# A minibinder at the surface of a PqqD family protein

The target is a PqqD family protein from an Oscillospiraceae bacterium: MKLKYNFVMNKVADKTVAVAVGDDLANFGGFIKMNDTGAFIFGLLKKDITKEEIINAVMNEYEGVTKPEAEASVSEFLDQLKQSDVIE

The starting design is a minibinder of 69 residues: SPFEIELEIFRLSNLPDEDEEERRKIRKKILKVAENILKSADEEEETTPEQEAIWEELEELPSLFRKLQ

The binder lays a strand alongside the target's F31–K33 strand and pairs with it through backbone hydrogen bonds. On one side, binder F3, I5, L7 and I9 meet a largely nonpolar surface that includes target I32, T37, F77 and L81. On the other, two binder helices cover the target's sheet around V8, V12, V19 and F31.

All structures and binding outcomes here are computed, and none is measured. Each mutant is made from the best design so far, called the working design, and is compared with it.

## 1. E6P and W55E

The E6P/W55E form of the binder is predicted to grip the target more tightly. In the binder's opening loop, P6 stays against target N35 but gives up the glutamate's hydrogen bonds to it and the salt bridge to target K15. In the second helix, E55 keeps the tryptophan's contact with target V12 and loses V17. Elsewhere, binder F3 and Q51 gain hydrogen bonds to target S73 and N10, respectively.

Proline may stiffen the loop in a useful shape, but neither replacement can be credited alone. Both enter the working design.

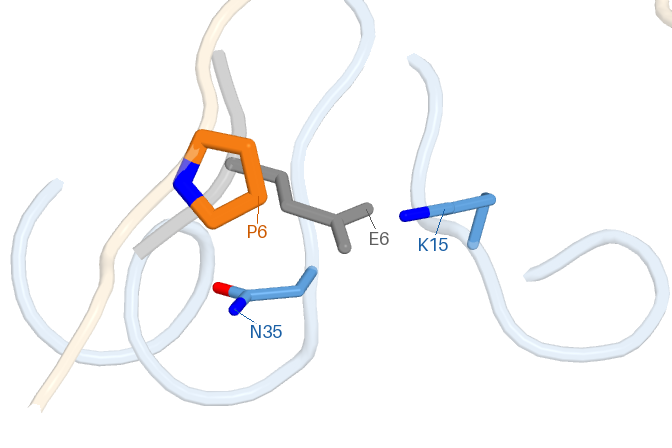
E6P beside target K15 and N35, with the old side chain gray, the new one orange and the target's residues blue. Each close-up shows one of several predicted models, with close polar atoms joined by dashes; only those that persist from model to model count as bonds in the text.

## 2. P6A and E8K

For P6A with E8K, modelling gives greatly impaired binding. Binder P6 rests on target N35, and E8 pairs with the backbone of target K33, but the mutant has no reliable placement to compare. A looser loop or repulsion between the lysines could be responsible. Neither replacement is kept.

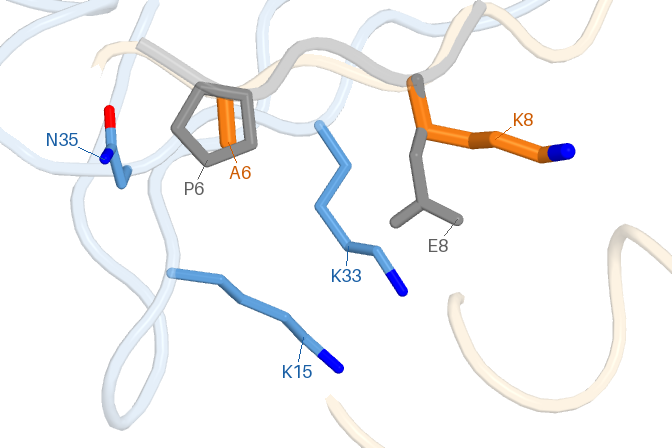
P6A and E8K with target K15, K33 and N35.

## 3. L12D

L12D is a predicted loss for binding and is set aside. Just past the binder's strand, aspartate keeps the leucine's backbone hydrogen bond and contact with target G29. The binder's second helix gains some contacts while losing those from Q51 to target N10 and from F65 to target F31. The local contacts do not explain the loss.

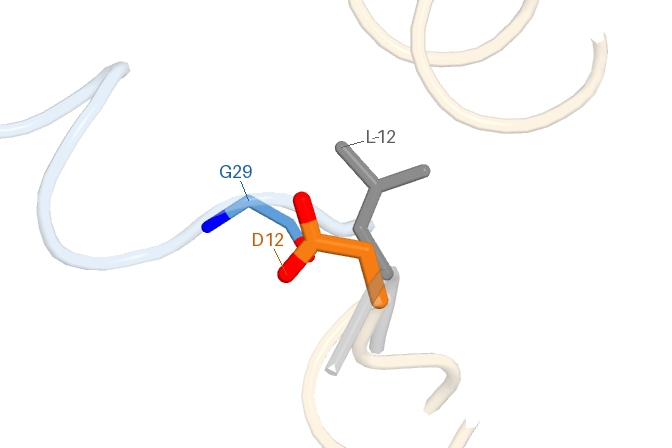
L12D beside target G29.

## 4. L38Q

L38Q has little computed consequence for complex formation. In the binder's first helix, leucine touches target V8 and V21, whereas glutamine retains only V21. This suggests that its contact with V8 contributes little. The working design keeps leucine.

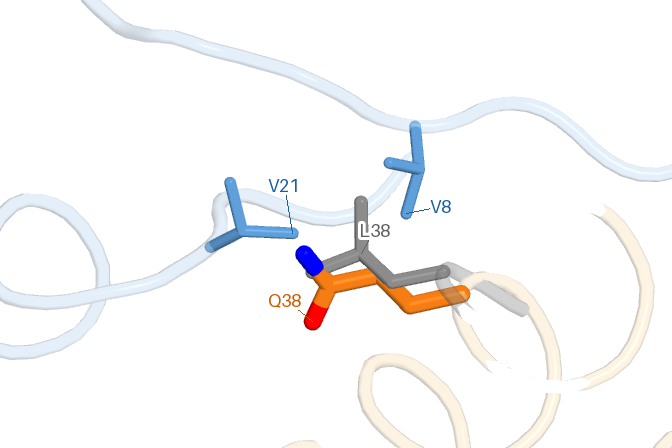
L38Q with target V8 and V21.

## 5. A34F

Once A34F is introduced, the binder is expected to bind more loosely. Alanine in the first helix only grazes the target, while phenylalanine reaches target V19, L25, G30 and F31. However, binder I30 loses target V19 and G30, and binder I37 loses V8. The ring probably wedges its neighbors away, at a cost that new polar contacts elsewhere do not repay. Alanine stays.

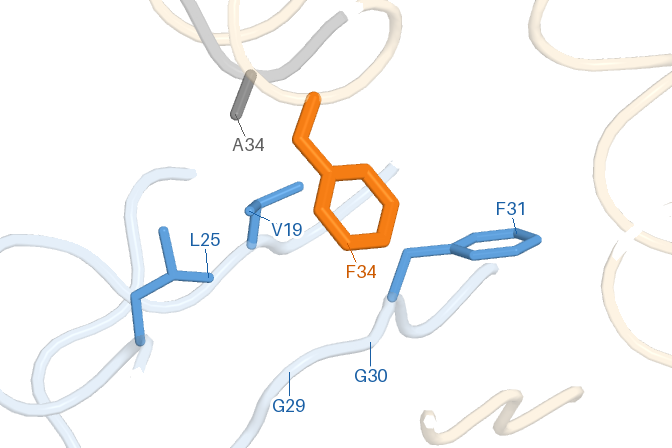
A34F with target V19, L25, G30 and F31, the old binder laid onto the new pose.

## 6. F65Y

The F65Y form is predicted to hold the target less tightly. Phenylalanine in the binder's second helix lies against target F31, but tyrosine finds no lasting contact. Its hydroxyl may be hard to accommodate in this nonpolar pairing. The mutant is dropped.

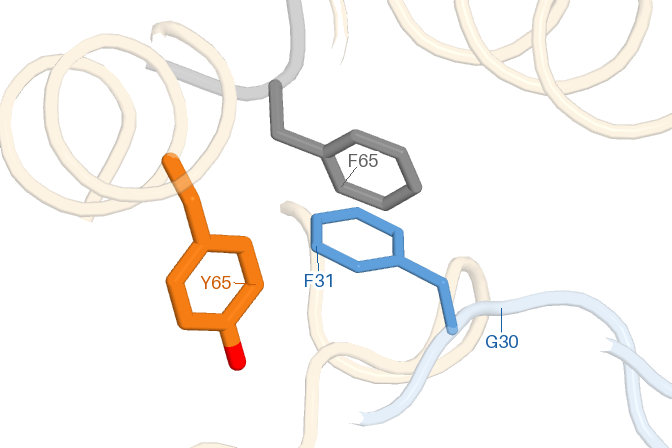
F65Y near target G30 and F31.

## 7. L61Q

The model's result for L61Q is severely impaired binding. Leucine in the second helix sits on target F31, whereas glutamine makes no stable contact. Binder L58 also leaves target V12 and V17, and binder Q51 loses its hydrogen bond to N10. A nonpolar side chain here appears to help seat the whole helix, and leucine is retained.

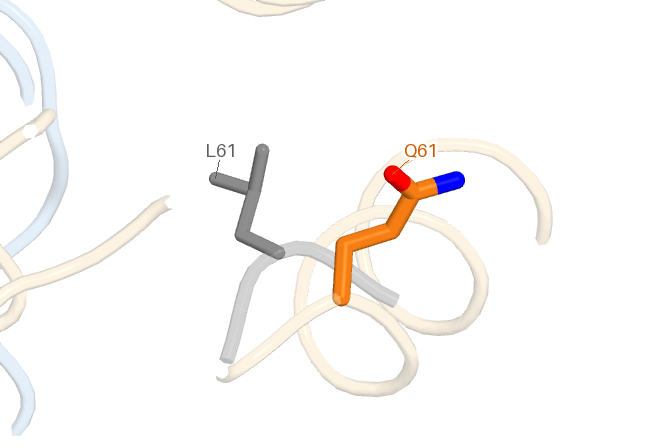
L61Q, with the old binder laid onto the new pose and no target residue near enough to draw.

## 8. E8I and L38I

E8I with L38I is a computed loss for binding. Binder I8 preserves the backbone pairing with target K33, while I38 keeps target V21 and loses V8. Binder Q51 and F65 also part from target N10 and F31. Since L38Q sheds the same V8 contact harmlessly, suspicion falls on position 8 or on isoleucine's branched shape in the helix. Neither replacement is carried forward.

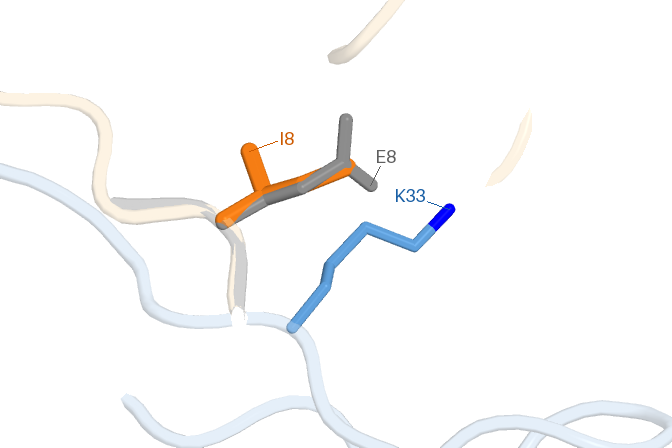
E8I beside target K33.

## 9. F10Y and L12F

The predicted consequence of F10Y with L12F is a weaker complex. Both binder positions keep their backbone hydrogen bonds and packing, Y10 with target F31 and F12 with target G29. Binder E8 gains contact with target K33, and binder I30 loses target V19. These small shifts offer no clear explanation, and the working design is unchanged.

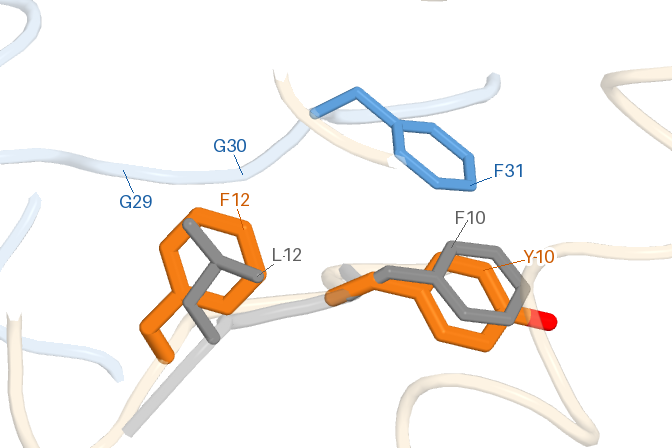
F10Y and L12F with target G29, G30 and F31.

## 10. E8Y and L12V

With E8Y and L12V in place, the modelled binder binds more loosely. Its backbone bonds to target K33 and G29 persist, and binder Y8 and L58 gain contact with target F31. Meanwhile, binder Q51, L58 and F65 lose target N10, V12 and F31, respectively. Tyrosine may compete with the second helix for room, though the valine's share is unknown. Both are discarded.

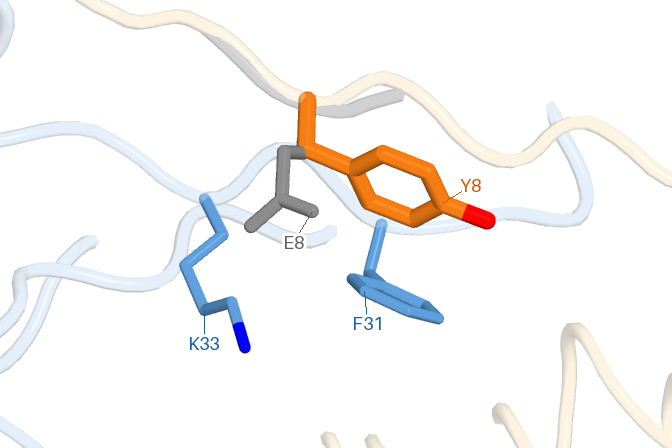
E8Y with target F31 and K33.

## 11. I9L and I54T

The I9L/I54T form is predicted to grip far less tightly. In the working design, strand residue I9 nestles among target F28, I32, L81 and S84, while helix residue I54 merely brushes target N10. The mutant cannot be placed with confidence and is not kept. An altered shape at the more enclosed position 9 is the likelier cause, but no mutant isolates it.

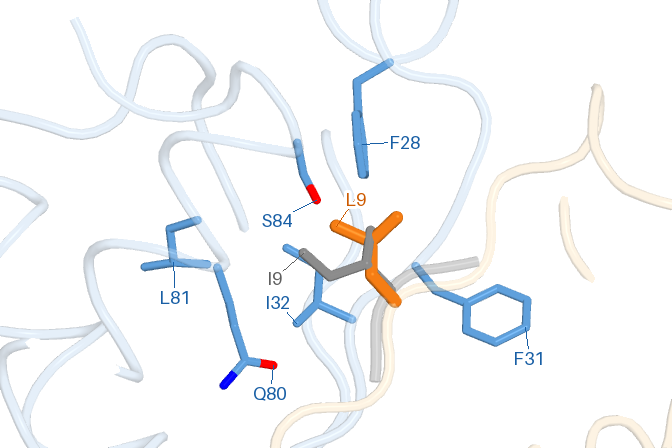
I9L among target F28, I32, L81 and S84.

## 12. L7P

Modelling of L7P indicates impaired binding. Proline keeps the leucine's contacts with target F77 and Q80 but loses L81, and binder I5 comes away from target T37, S73 and V74. Proline's constrained backbone probably distorts the start of the strand and dislodges the preceding loop. Leucine remains.

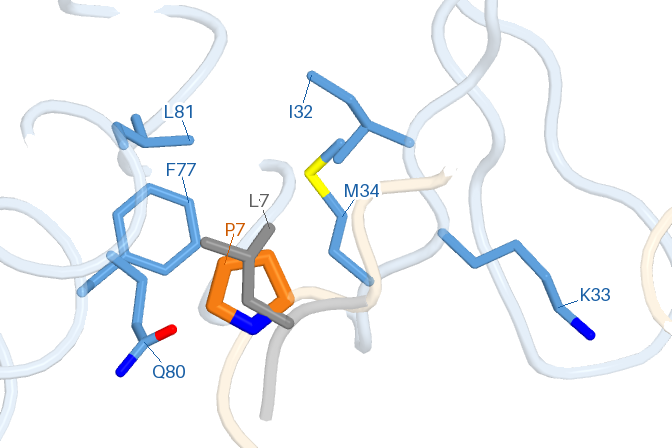
L7P with target I32, M34, F77, Q80 and L81.

## 13. P62E

P62E is a large predicted gain for binding. Like proline, glutamate in the second helix touches target F31, and it adds a salt bridge to target K33. Binder L58 shifts from target V12 to F31, while binder I30 loses target V19.

Charge pairing beside a nonpolar patch is a plausible reason, and removing proline may also make the helix more regular. E62 joins the working design.

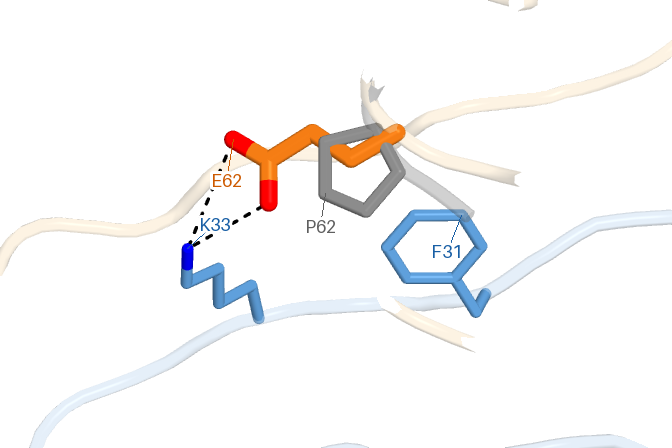
P62E with target F31 and K33.

## 14. E4Q and L7I

E4Q with L7I makes essentially no difference to predicted complex formation. Binder Q4 keeps the hydrogen bond to target N35, which involves the backbone and apparently needs no charge. Binder I7 keeps the leucine's partners and adds target M34, and binder I9 gains target L81. The extra packing brings no evident benefit, and neither replacement is taken up.

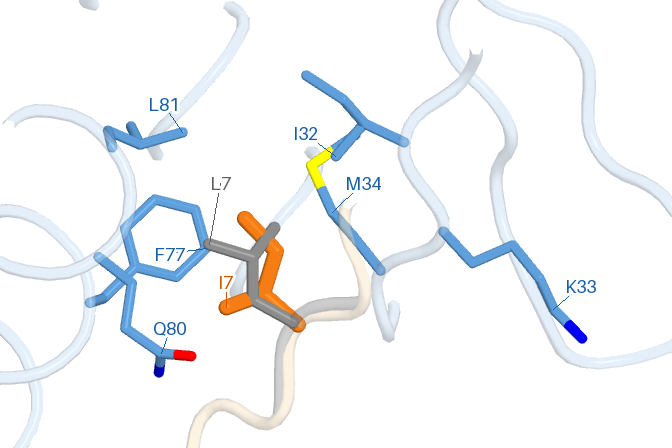
L7I with target I32, M34, F77, Q80 and L81.

## 15. I30L

Once I30L is made, the binder is expected to bind more tightly. Isoleucine in the first helix touches target L25, G29 and G30, and leucine extends this patch to V19 and F31. The two side chains are equal in size, so branching farther from the backbone seems to improve the fit. L30 is carried forward.

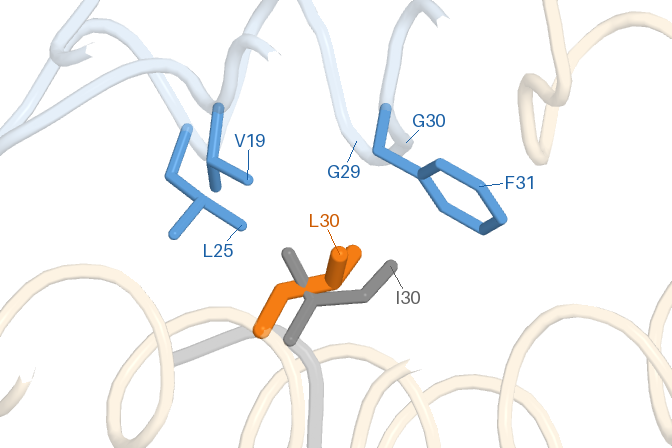
I30L with target V19, L25, G29, G30 and F31.

## 16. L7V and A41N

The L7V/A41N form grips about as tightly in the prediction. Binder V7 keeps target F77 and Q80 and trades I32 and L81 for M34. Binder N41 forms hydrogen bonds to target N10 and the M9 backbone, where alanine has no regular partner. These bonds may only repay the cost of displacing water. The working design stays as it is.

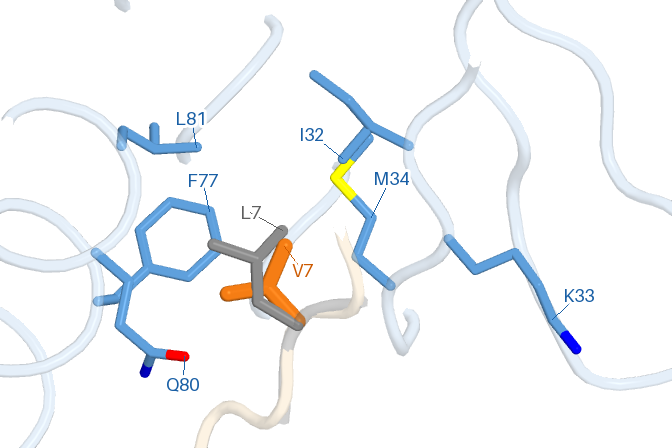
L7V with target I32, M34, F77, Q80 and L81.

## 17. L61F

For L61F, the model reports impaired binding. Phenylalanine still meets target F31, but binder L30 loses that residue, and binder Q51 loses a hydrogen bond to the backbone of target K11. Although binder L58 regains target V12, the larger ring probably disturbs the fit around F31. Leucine is kept.

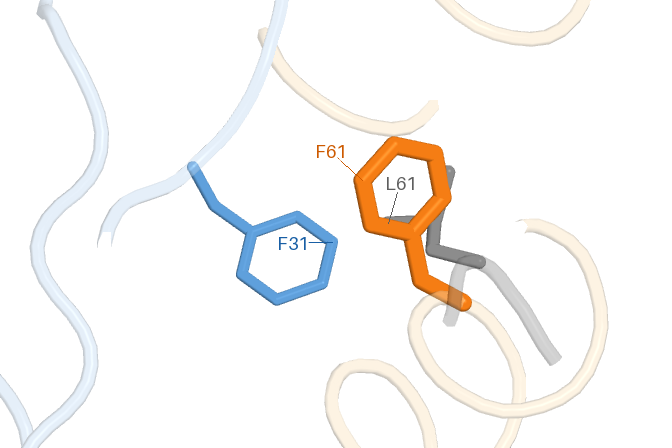
L61F beside target F31.

## 18. L7V

L7V alone is computed to be roughly binding-neutral. Valine again exchanges target I32 and L81 for M34, while binder I5 and I9 pick up target I41 and L81, respectively. The neighbors appear to compensate for the smaller side chain. The replacement is not adopted.

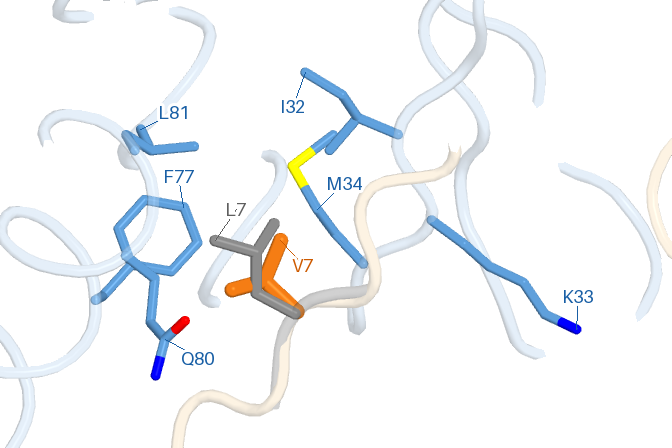
L7V among target I32, M34, F77, Q80 and L81.

## What the target asks of a binder

The best design carries E6P, I30L, W55E and P62E, and is predicted to bind far better than the starting design: SPFEIPLEIFRLSNLPDEDEEERRKIRKKLLKVAENILKSADEEEETTPEQEAIEEELEELESLFRKLQ

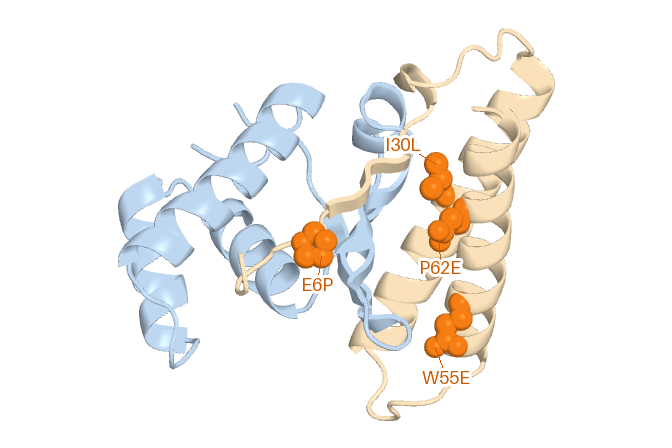
The final complex, with the target pale blue, the binder pale orange and the side chains that differ from the start shown as orange spheres.

The predictions favor a binder whose backbone at positions 8, 10 and 12 pairs with target K33, F31 and G29, while nonpolar side chains at 3, 5, 7 and 9 cover the adjoining surface. Binder position 7 accepts leucine, isoleucine or valine, but proline fares worse. Proline suits loop position 6, at least together with E55. Binder E8, I9, F10 and L12 are best left alone, although only L12 is tested by a single replacement.

On the target's sheet, the predictions favor a closely fitted cluster around F31, with leucine at binder positions 30, 58 and 61 and phenylalanine at 65. Glutamate at binder position 62, within reach of target K33, gives the largest predicted gain. Binder position 34 is best kept small, whereas 38 tolerates glutamine.

The changes to avoid are added polarity at binder positions 61 and 65 and aromatic bulk at 34 and 61. Across these models, additional contacts alone do not assure tighter binding, and the shape and charge of a side chain appear to matter more.